User: The target is a G domain-containing protein from Bdelloidea.

Target sequence: MAATTQPLPMTGTNFAFFGITSCGKSTMLNQFLGKPVAATGAGETTTQIQRYDGSGFSLYDIPGKNDEISYFTMEYVAFWKGLTARLVLIMATIKEMTSVFRLLDAINLTYDIVVNKFDQHEEDERDQLKVQIREEINQFGLKGVENIWFVSSKHPQMFDDWLQMVHSLTGRPHKFNNMTRMNTIENNSRTSFFSESQTSTTVSTLAQDQNESEAI

Starting binder: MLEPISDMTIEEAKQAVKEILEEEGYSASDEDLEALAKEVKKLNNMDKKQIFILLFIVAVLLGIKLSN

A model of the two together, with the target as the first chain:
Amino acid sequence: MAATTQPLPMTGTNFAFFGITSCGKSTMLNQFLGKPVAATGAGETTTQIQRYDGSGFSLYDIPGKNDEISYFTMEYVAFWKGLTARLVLIMATIKEMTSVFRLLDAINLTYDIVVNKFDQHEEDERDQLKVQIREEINQFGLKGVENIWFVSSKHPQMFDDWLQMVHSLTGRPHKFNNMTRMNTIENNSRTSFFSESQTSTTVSTLAQDQNESEAI
Amino acid sequence: MLEPISDMTIEEAKQAVKEILEEEGYSASDEDLEALAKEVKKLNNMDKKQIFILLFIVAVLLGIKLSN
Repeated sequence: MAATTQPLPMTGTNFAFFGITSCGKSTMLNQFLGKPVAATGAGETTTQIQRYDGSGFSLYDIPGKNDEISYFTMEYVAFWKGLTARLVLIMATIKEMTSVFRLLDAINLTYDIVVNKFDQHEEDERDQLKVQIREEINQFGLKGVENIWFVSSKHPQMFDDWLQMVHSLTGRPHKFNNMTRMNTIENNSRTSFFSESQTSTTVSTLAQDQNESEAI
Repeated sequence: MLEPISDMTIEEAKQAVKEILEEEGYSASDEDLEALAKEVKKLNNMDKKQIFILLFIVAVLLGIKLSN
């Protein structure tokens, strides 16, 4: 059933960031947006999917294991398939996000692994962490890993991988070119699903609209 | 239709970047255009919208102020 679900017809460039609280996800979103719109530190309490609009792109903040309710239900599968890129943030081990990796693999989606806060490891320990992460990917049999990036969202210029990640993300084809086949339907879906860039839209709202959109 | 920016000279790439930014309502200094152009030249097969998204995110990374 999930494997046959069609991607949500999204216009433009849409990146989703999966990660638990304290992985530096909000700092990373703010680095992409160029402004402090996502809450950081002790004020980070997101339990639902949040959308932030940049110039020409949208970012989706996906809560990690903060909610026992699976947001990878059939209502959200079309949304996950419609994204330009899926980034799974970890700090030290892929075990931090096991359920997300298993779900994305089960629905045959690709994703990047982003090892954030890499600056918090001593220089001589960083090579060992790279080896460990690659061994864990093999041990757990992860199928959808497209890239692995070792970065610091707090110090993005410290590691070359930040810019390489940005190049990779922006070079990916979006679903529609300047001539959209479903422009009216897609615009209605995006407008009815999401609020302005500084305001979050709940995943449950998106899932309900997604089911109705697929009936079209 | 843009020629691949990767094939341009640095001065041609700076002009192309300037035009893409201006279409989106932004401008940058000549020094900053050169830095942005060097990054865009590393990529192939990008349309103008993809290039603009790259330029925006890279400008933030490098501390480049895009004027609007």

Advisor: Structures and outcomes here are computed rather than measured, with each substitution's effect inferred from how favorable the predicted interface looks.

User: What does V60N do in the binder's third helix?

Advisor: It ranks worse than the start. Val60 rests against the target's Gly34, whereas the asparagine variant cannot be placed reliably. Losing a small nonpolar contact may be the cost in this sequence context.

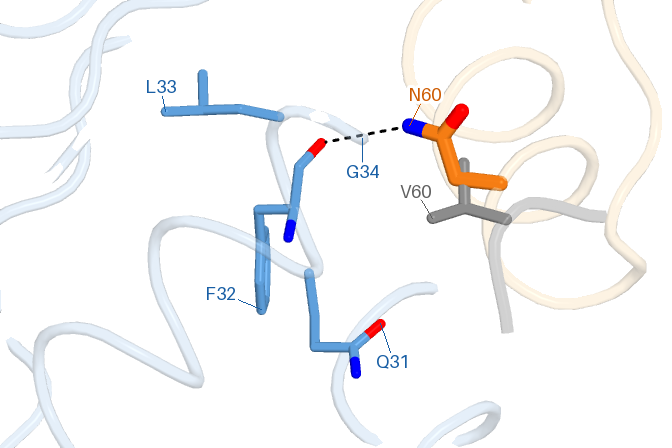
V60N beside target residues Gln31 to Gly34, with the old side chain gray, the new one orange and the target's residues blue. Only one of the repeated predictions is pictured each time, with dashes for its possible hydrogen bonds; a bond that most other predictions lack is treated as absent in the text.

User: And L61M, next door?

Advisor: The predicted effect is positive, making this the incumbent, the design that subsequent variants build on. Met61 keeps leucine's contacts with target Pro156, Gln157 and Trp162, including a backbone hydrogen bond to Gln157, but leaves Leu163. Binder Leu54 now reaches target Val166, and binder Val60 reaches target Gln31, so the flexible methionine may let the helix settle more closely.

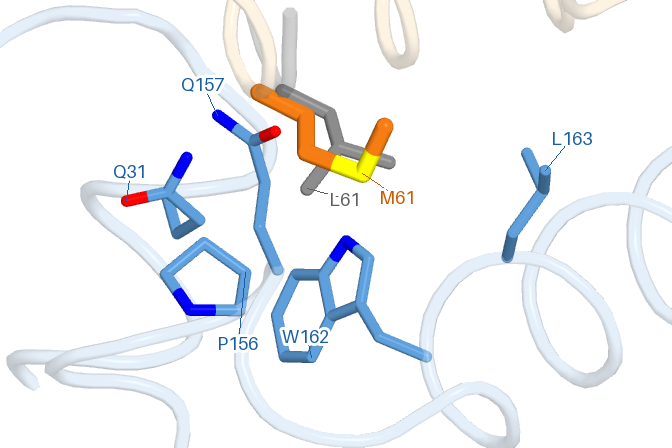
L61M among target Pro156, Gln157, Trp162 and Leu163.

User: What about E39D, L43I, I57K and L66F together?

Advisor: This variant ranks far worse, with no dependable binding arrangement. In the incumbent, Ile57 lies against the target's hydrophobic Phe32, Phe57 and Val166. Burying a charged lysine there is a plausible cause, though its effect is not isolated.

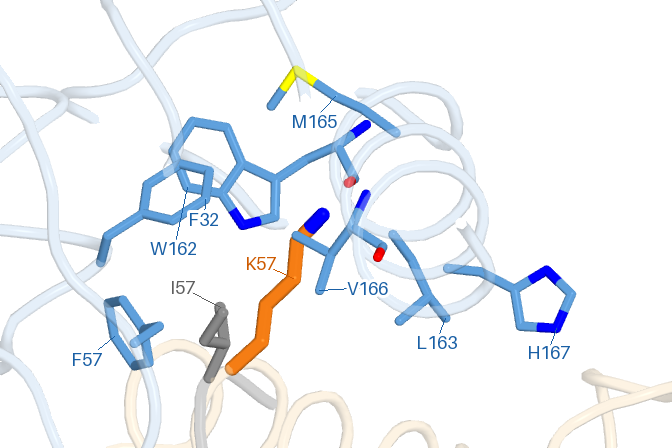
I57K laid onto the earlier pose, near target Phe32, Phe57 and Val166.

User: How does L54W fare in the third helix?

Advisor: It is predicted to impair binding severely. Leu54 fits against Val166, His167 and Thr170 on a target helix. The variant's placement is uncertain, but tryptophan's double ring is probably too bulky for that spot.

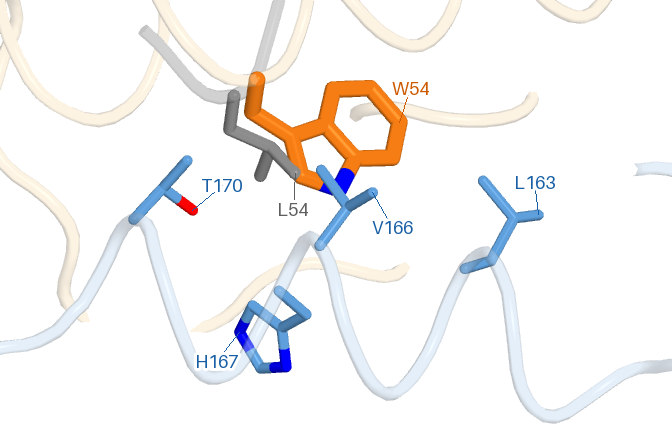
L54W beside target Val166, His167 and Thr170.

User: What happens with F56T, in the same helix?

Advisor: It ranks far better and becomes the incumbent. Phe56 touches target Leu33, Ser55 and Phe57, while threonine keeps only Ser55. Binder Met46 gains contact with target His167, although Gln50 loses its hydrogen bond to the target's Arg172 backbone and Ile53 leaves target Thr13. These contacts do not readily explain the gain; perhaps the aromatic ring crowds the interface.

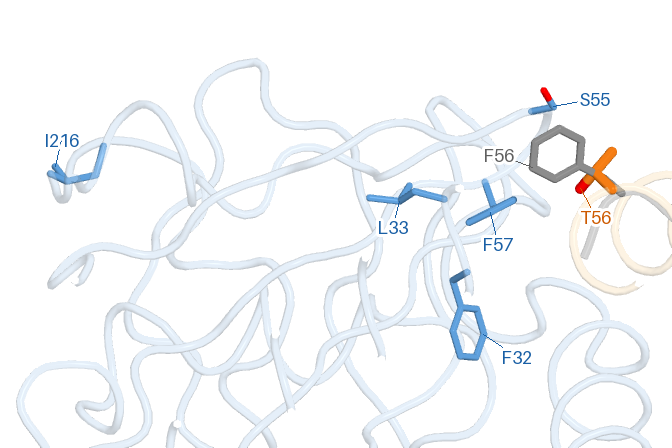
F56T near target Leu33, Ser55 and Phe57.

User: Suppose Q50H, F52N, I53F and V60Y are combined.

Advisor: The predicted effect is strongly negative. All four original residues meet the target from the third helix, with Ile53 against target Gly56, Phe57 and Thr170. New rings may overfill this face, but without a trustworthy pose or separate variants, no single substitution takes the blame.

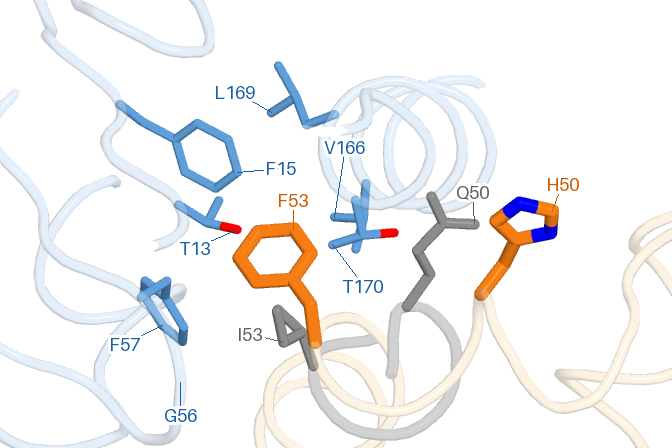
I53F and Q50H laid onto the earlier pose, near target Gly56, Phe57 and Thr170.

User: And N44K, in the loop before the third helix?

Advisor: It ranks worse. Lysine preserves Asn44's backbone hydrogen bond to target His167 and adds packing against that residue, so the contacts leave the decline unexplained.

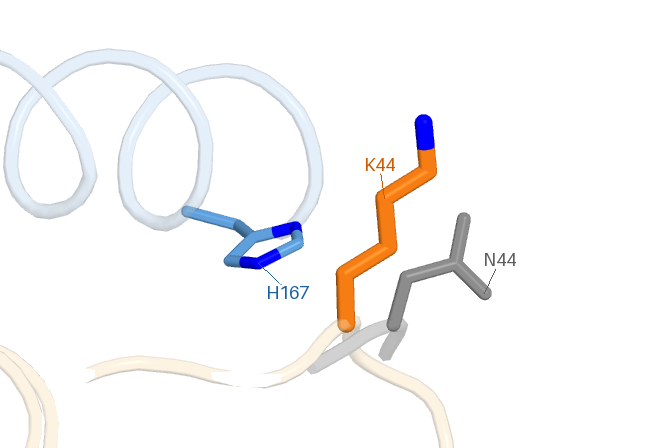
N44K beside target His167.

User: What does L43E do in that loop?

Advisor: It is predicted to impair binding greatly. Leu43 covers target Leu163 and His167, and the glutamate variant has no convincing placement. A carboxylate probably pays heavily for shedding water against the target's leucine.

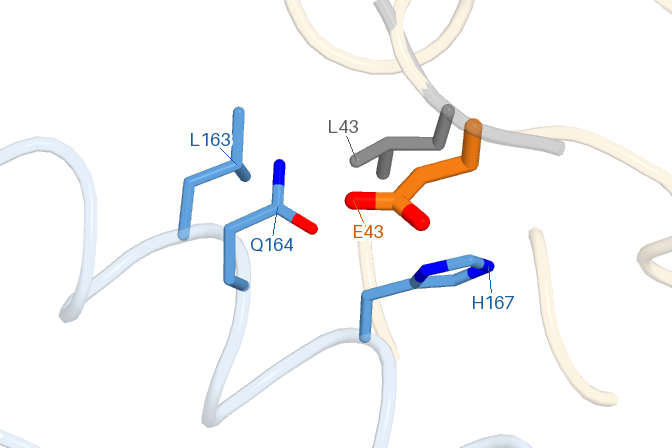
L43E laid onto the earlier pose, near target Leu163, Gln164 and His167.

User: How about E39T, in the second helix?

Advisor: The predicted effect is negative. Glu39 only grazes target Leu163, whereas threonine sits against it and the binder shifts. That movement may cost more than the closer contact provides.

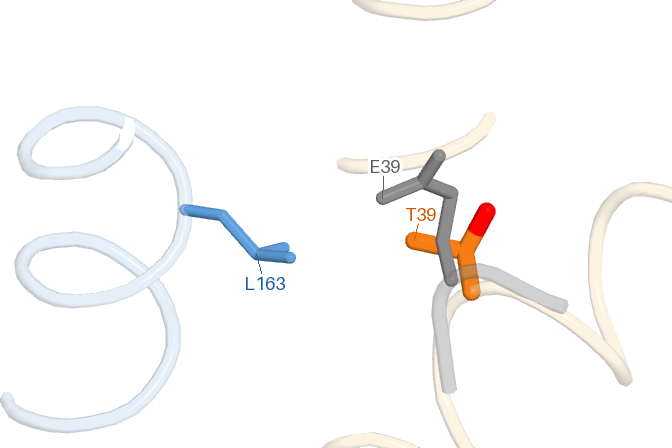
E39T beside target Leu163.

User: What comes of L43V, N45Y, I53N and V60S?

Advisor: Together they rank far worse, leaving the pose unresolved. Binder Leu43, Ile53 and Val60 ordinarily meet the target around Leu163, Phe57 and Gly34, respectively. Shrinking these side chains or making them polar may remove too much packing at once, but their individual shares are unknown.

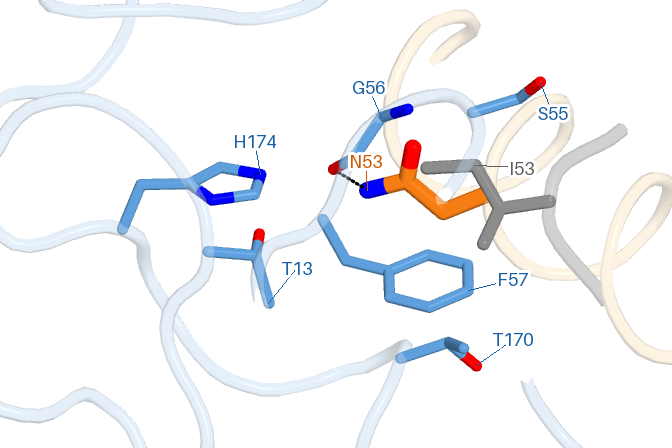
I53N near target Gly56, Phe57 and Thr170.

User: And Y26T, in an earlier binder loop?

Advisor: It ranks worse. Tyr26 hydrogen-bonds to target Ser55, while threonine makes no consistent target contact. Both carry a hydroxyl, but threonine's is presumably too close to the backbone to reach.

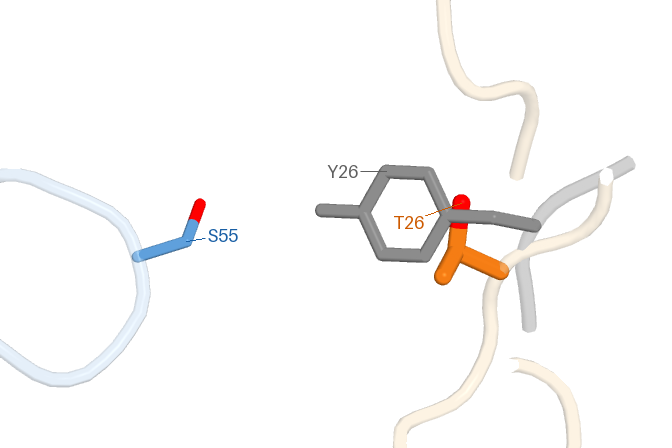
Y26T with target Ser55.

User: What about L2K, E22A, E39Q and V60N together?

Advisor: They are predicted to improve binding, and all four enter the incumbent. Where Val60 simply rests on target Gln31 and Gly34, Asn60 hydrogen-bonds to the backbone of target Phe32 and Leu33, bonds to Gln31 through its own backbone, and still touches Gly34. An amide suits such exposed backbone groups. Binder positions 2 and 22 make no lasting target contact, and Gln39 still only brushes target Leu163.

V60N alone ranks worse in the starting design, so context appears to matter. L61M, F56T or the accompanying substitutions could account for the difference, and Asn60 cannot take sole credit.

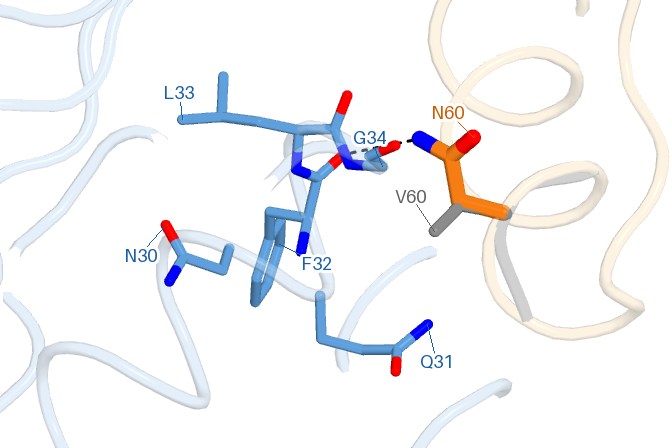
V60N beside target residues Asn30 to Gly34.

User: How do Q39V, K49H, F52L and I53V fare?

Advisor: The predicted effect is strongly negative. Val39 meets target Leu163, His49 hydrogen-bonds to target Thr13, and Val53 keeps isoleucine's partners, but Leu52 loses target Ser55. The binder also moves, separating its Lys42 from target Leu163 and its Leu54 from target His167, and breaking Asn60's bond to target Leu33. These losses seem to outweigh the gains.

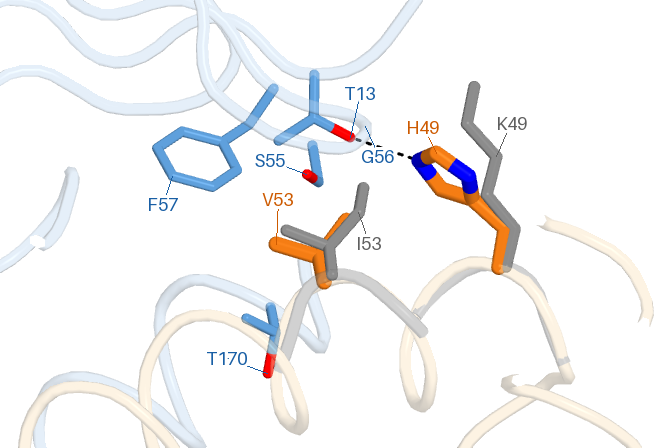
I53V and K49H near target Thr13, Gly56 and Phe57, with the old binder laid onto the new pose.

User: What does I53Q do alone?

Advisor: It ranks about the same, so the incumbent keeps Ile53. Glutamine gives up packing with target Phe57, retains Thr170 and hydrogen-bonds to the backbone of target Gly56. The polar bond may offset the lost hydrophobic contact.

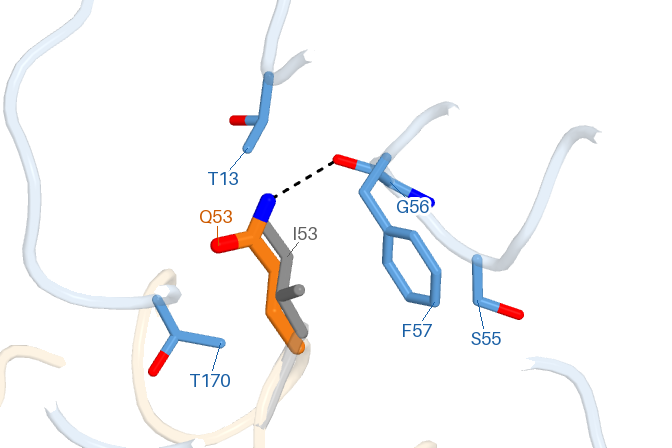
I53Q near target Gly56, Phe57 and Thr170.

User: And L54F?

Advisor: It ranks far worse. Phenylalanine keeps leucine's target partners, Val166, His167 and Thr170, and adds Leu163. The binder is displaced, however, with its Val58 gaining contact with Leu163 and its Leu43 losing it. Together with L54W, this suggests that an aromatic ring is too large for the site.

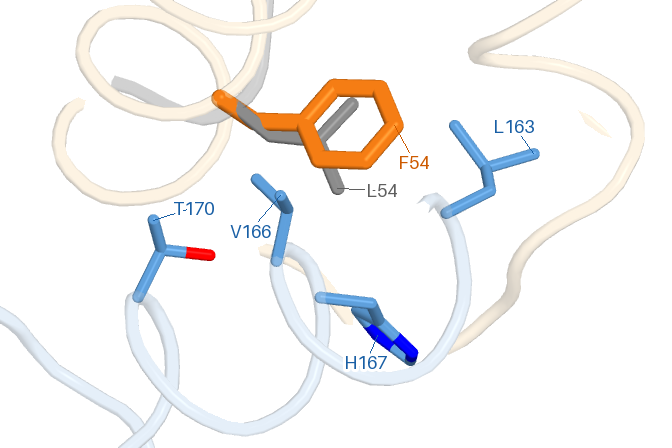
L54F beside target Leu163, Val166, His167 and Thr170.

User: What about V58Y, one helical turn along?

Advisor: It is predicted to impair binding sharply. Val58 just skims target Leu163, and no reliable pose emerges with tyrosine. Light contact need not mean spare room, and the ring may wedge the helices apart.

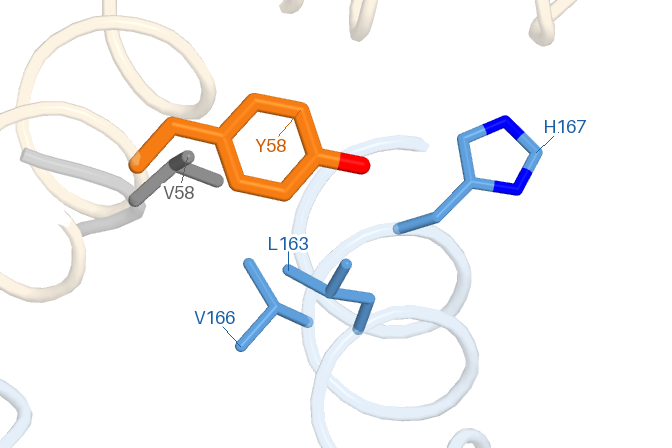
V58Y near target Leu163, Val166 and His167.

User: What happens with Y26T, M46F, T56I and M61R?

Advisor: This variant ranks far worse and cannot be positioned with confidence. Arginine introduces charge where Met61 meets target Pro156 and Trp162, while larger side chains replace Met46 at target His167 and Thr56 at target Ser55. Any of these could contribute, as could Y26T, which ranks worse alone in an earlier incumbent.

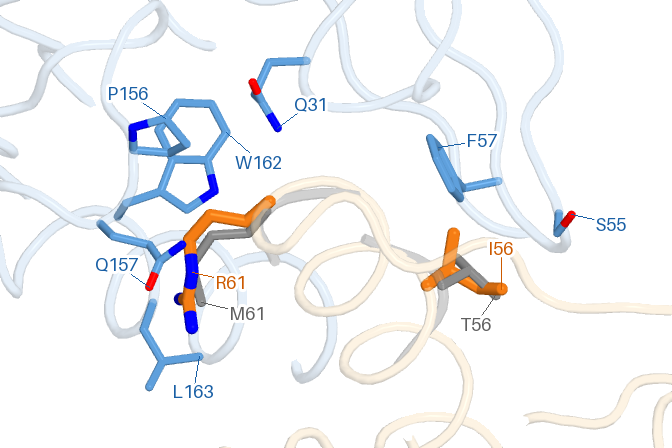
M61R and T56I laid onto the earlier pose, near target Ser55, Pro156, Gln157 and Trp162.

User: Which design ranks best overall?

Advisor: The incumbent carrying L2K, E22A, E39Q, F56T, V60N and L61M ranks far better than the start, and its interface is predicted with confidence.

Its sequence is: MKEPISDMTIEEAKQAVKEILAEEGYSASDEDLEALAKQVKKLNNMDKKQIFILLTIVANMLGIKLSN

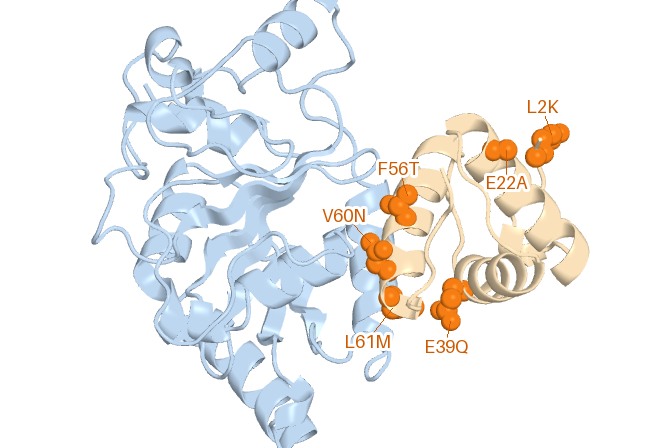
The final complex, with the target pale blue, the binder pale orange and side chains that differ from the start as orange spheres.

User: What does this target want from a binder?

Advisor: The predictions favor an interface carried by the binder's third helix, with moderately sized nonpolar side chains at its center. Leu54 fits against target Val166, His167 and Thr170, Ile57 against target Phe32, Phe57 and Val166, and Met61 against target Pro156, Gln157 and Trp162. In the preceding binder loop, nonpolar Leu43 covers target Leu163 and His167, while Asn44's backbone bonds to His167.

Polar residues have a place around that center. Small threonine is strongly favored over phenylalanine at binder position 56, and position 53 accepts isoleucine or glutamine. Asn60 can bond to the target's backbone, though it is favored only in combination with other substitutions.

The predictions argue against aromatic rings at binder positions 54, 56 and 58, glutamate at 43, and shortening Tyr26 to threonine. Positive charge at 57 or 61 is also suspect, on the weaker evidence of combined substitutions. Overall, they favor side chains that fit the available space over ones that add contacts while displacing the binder.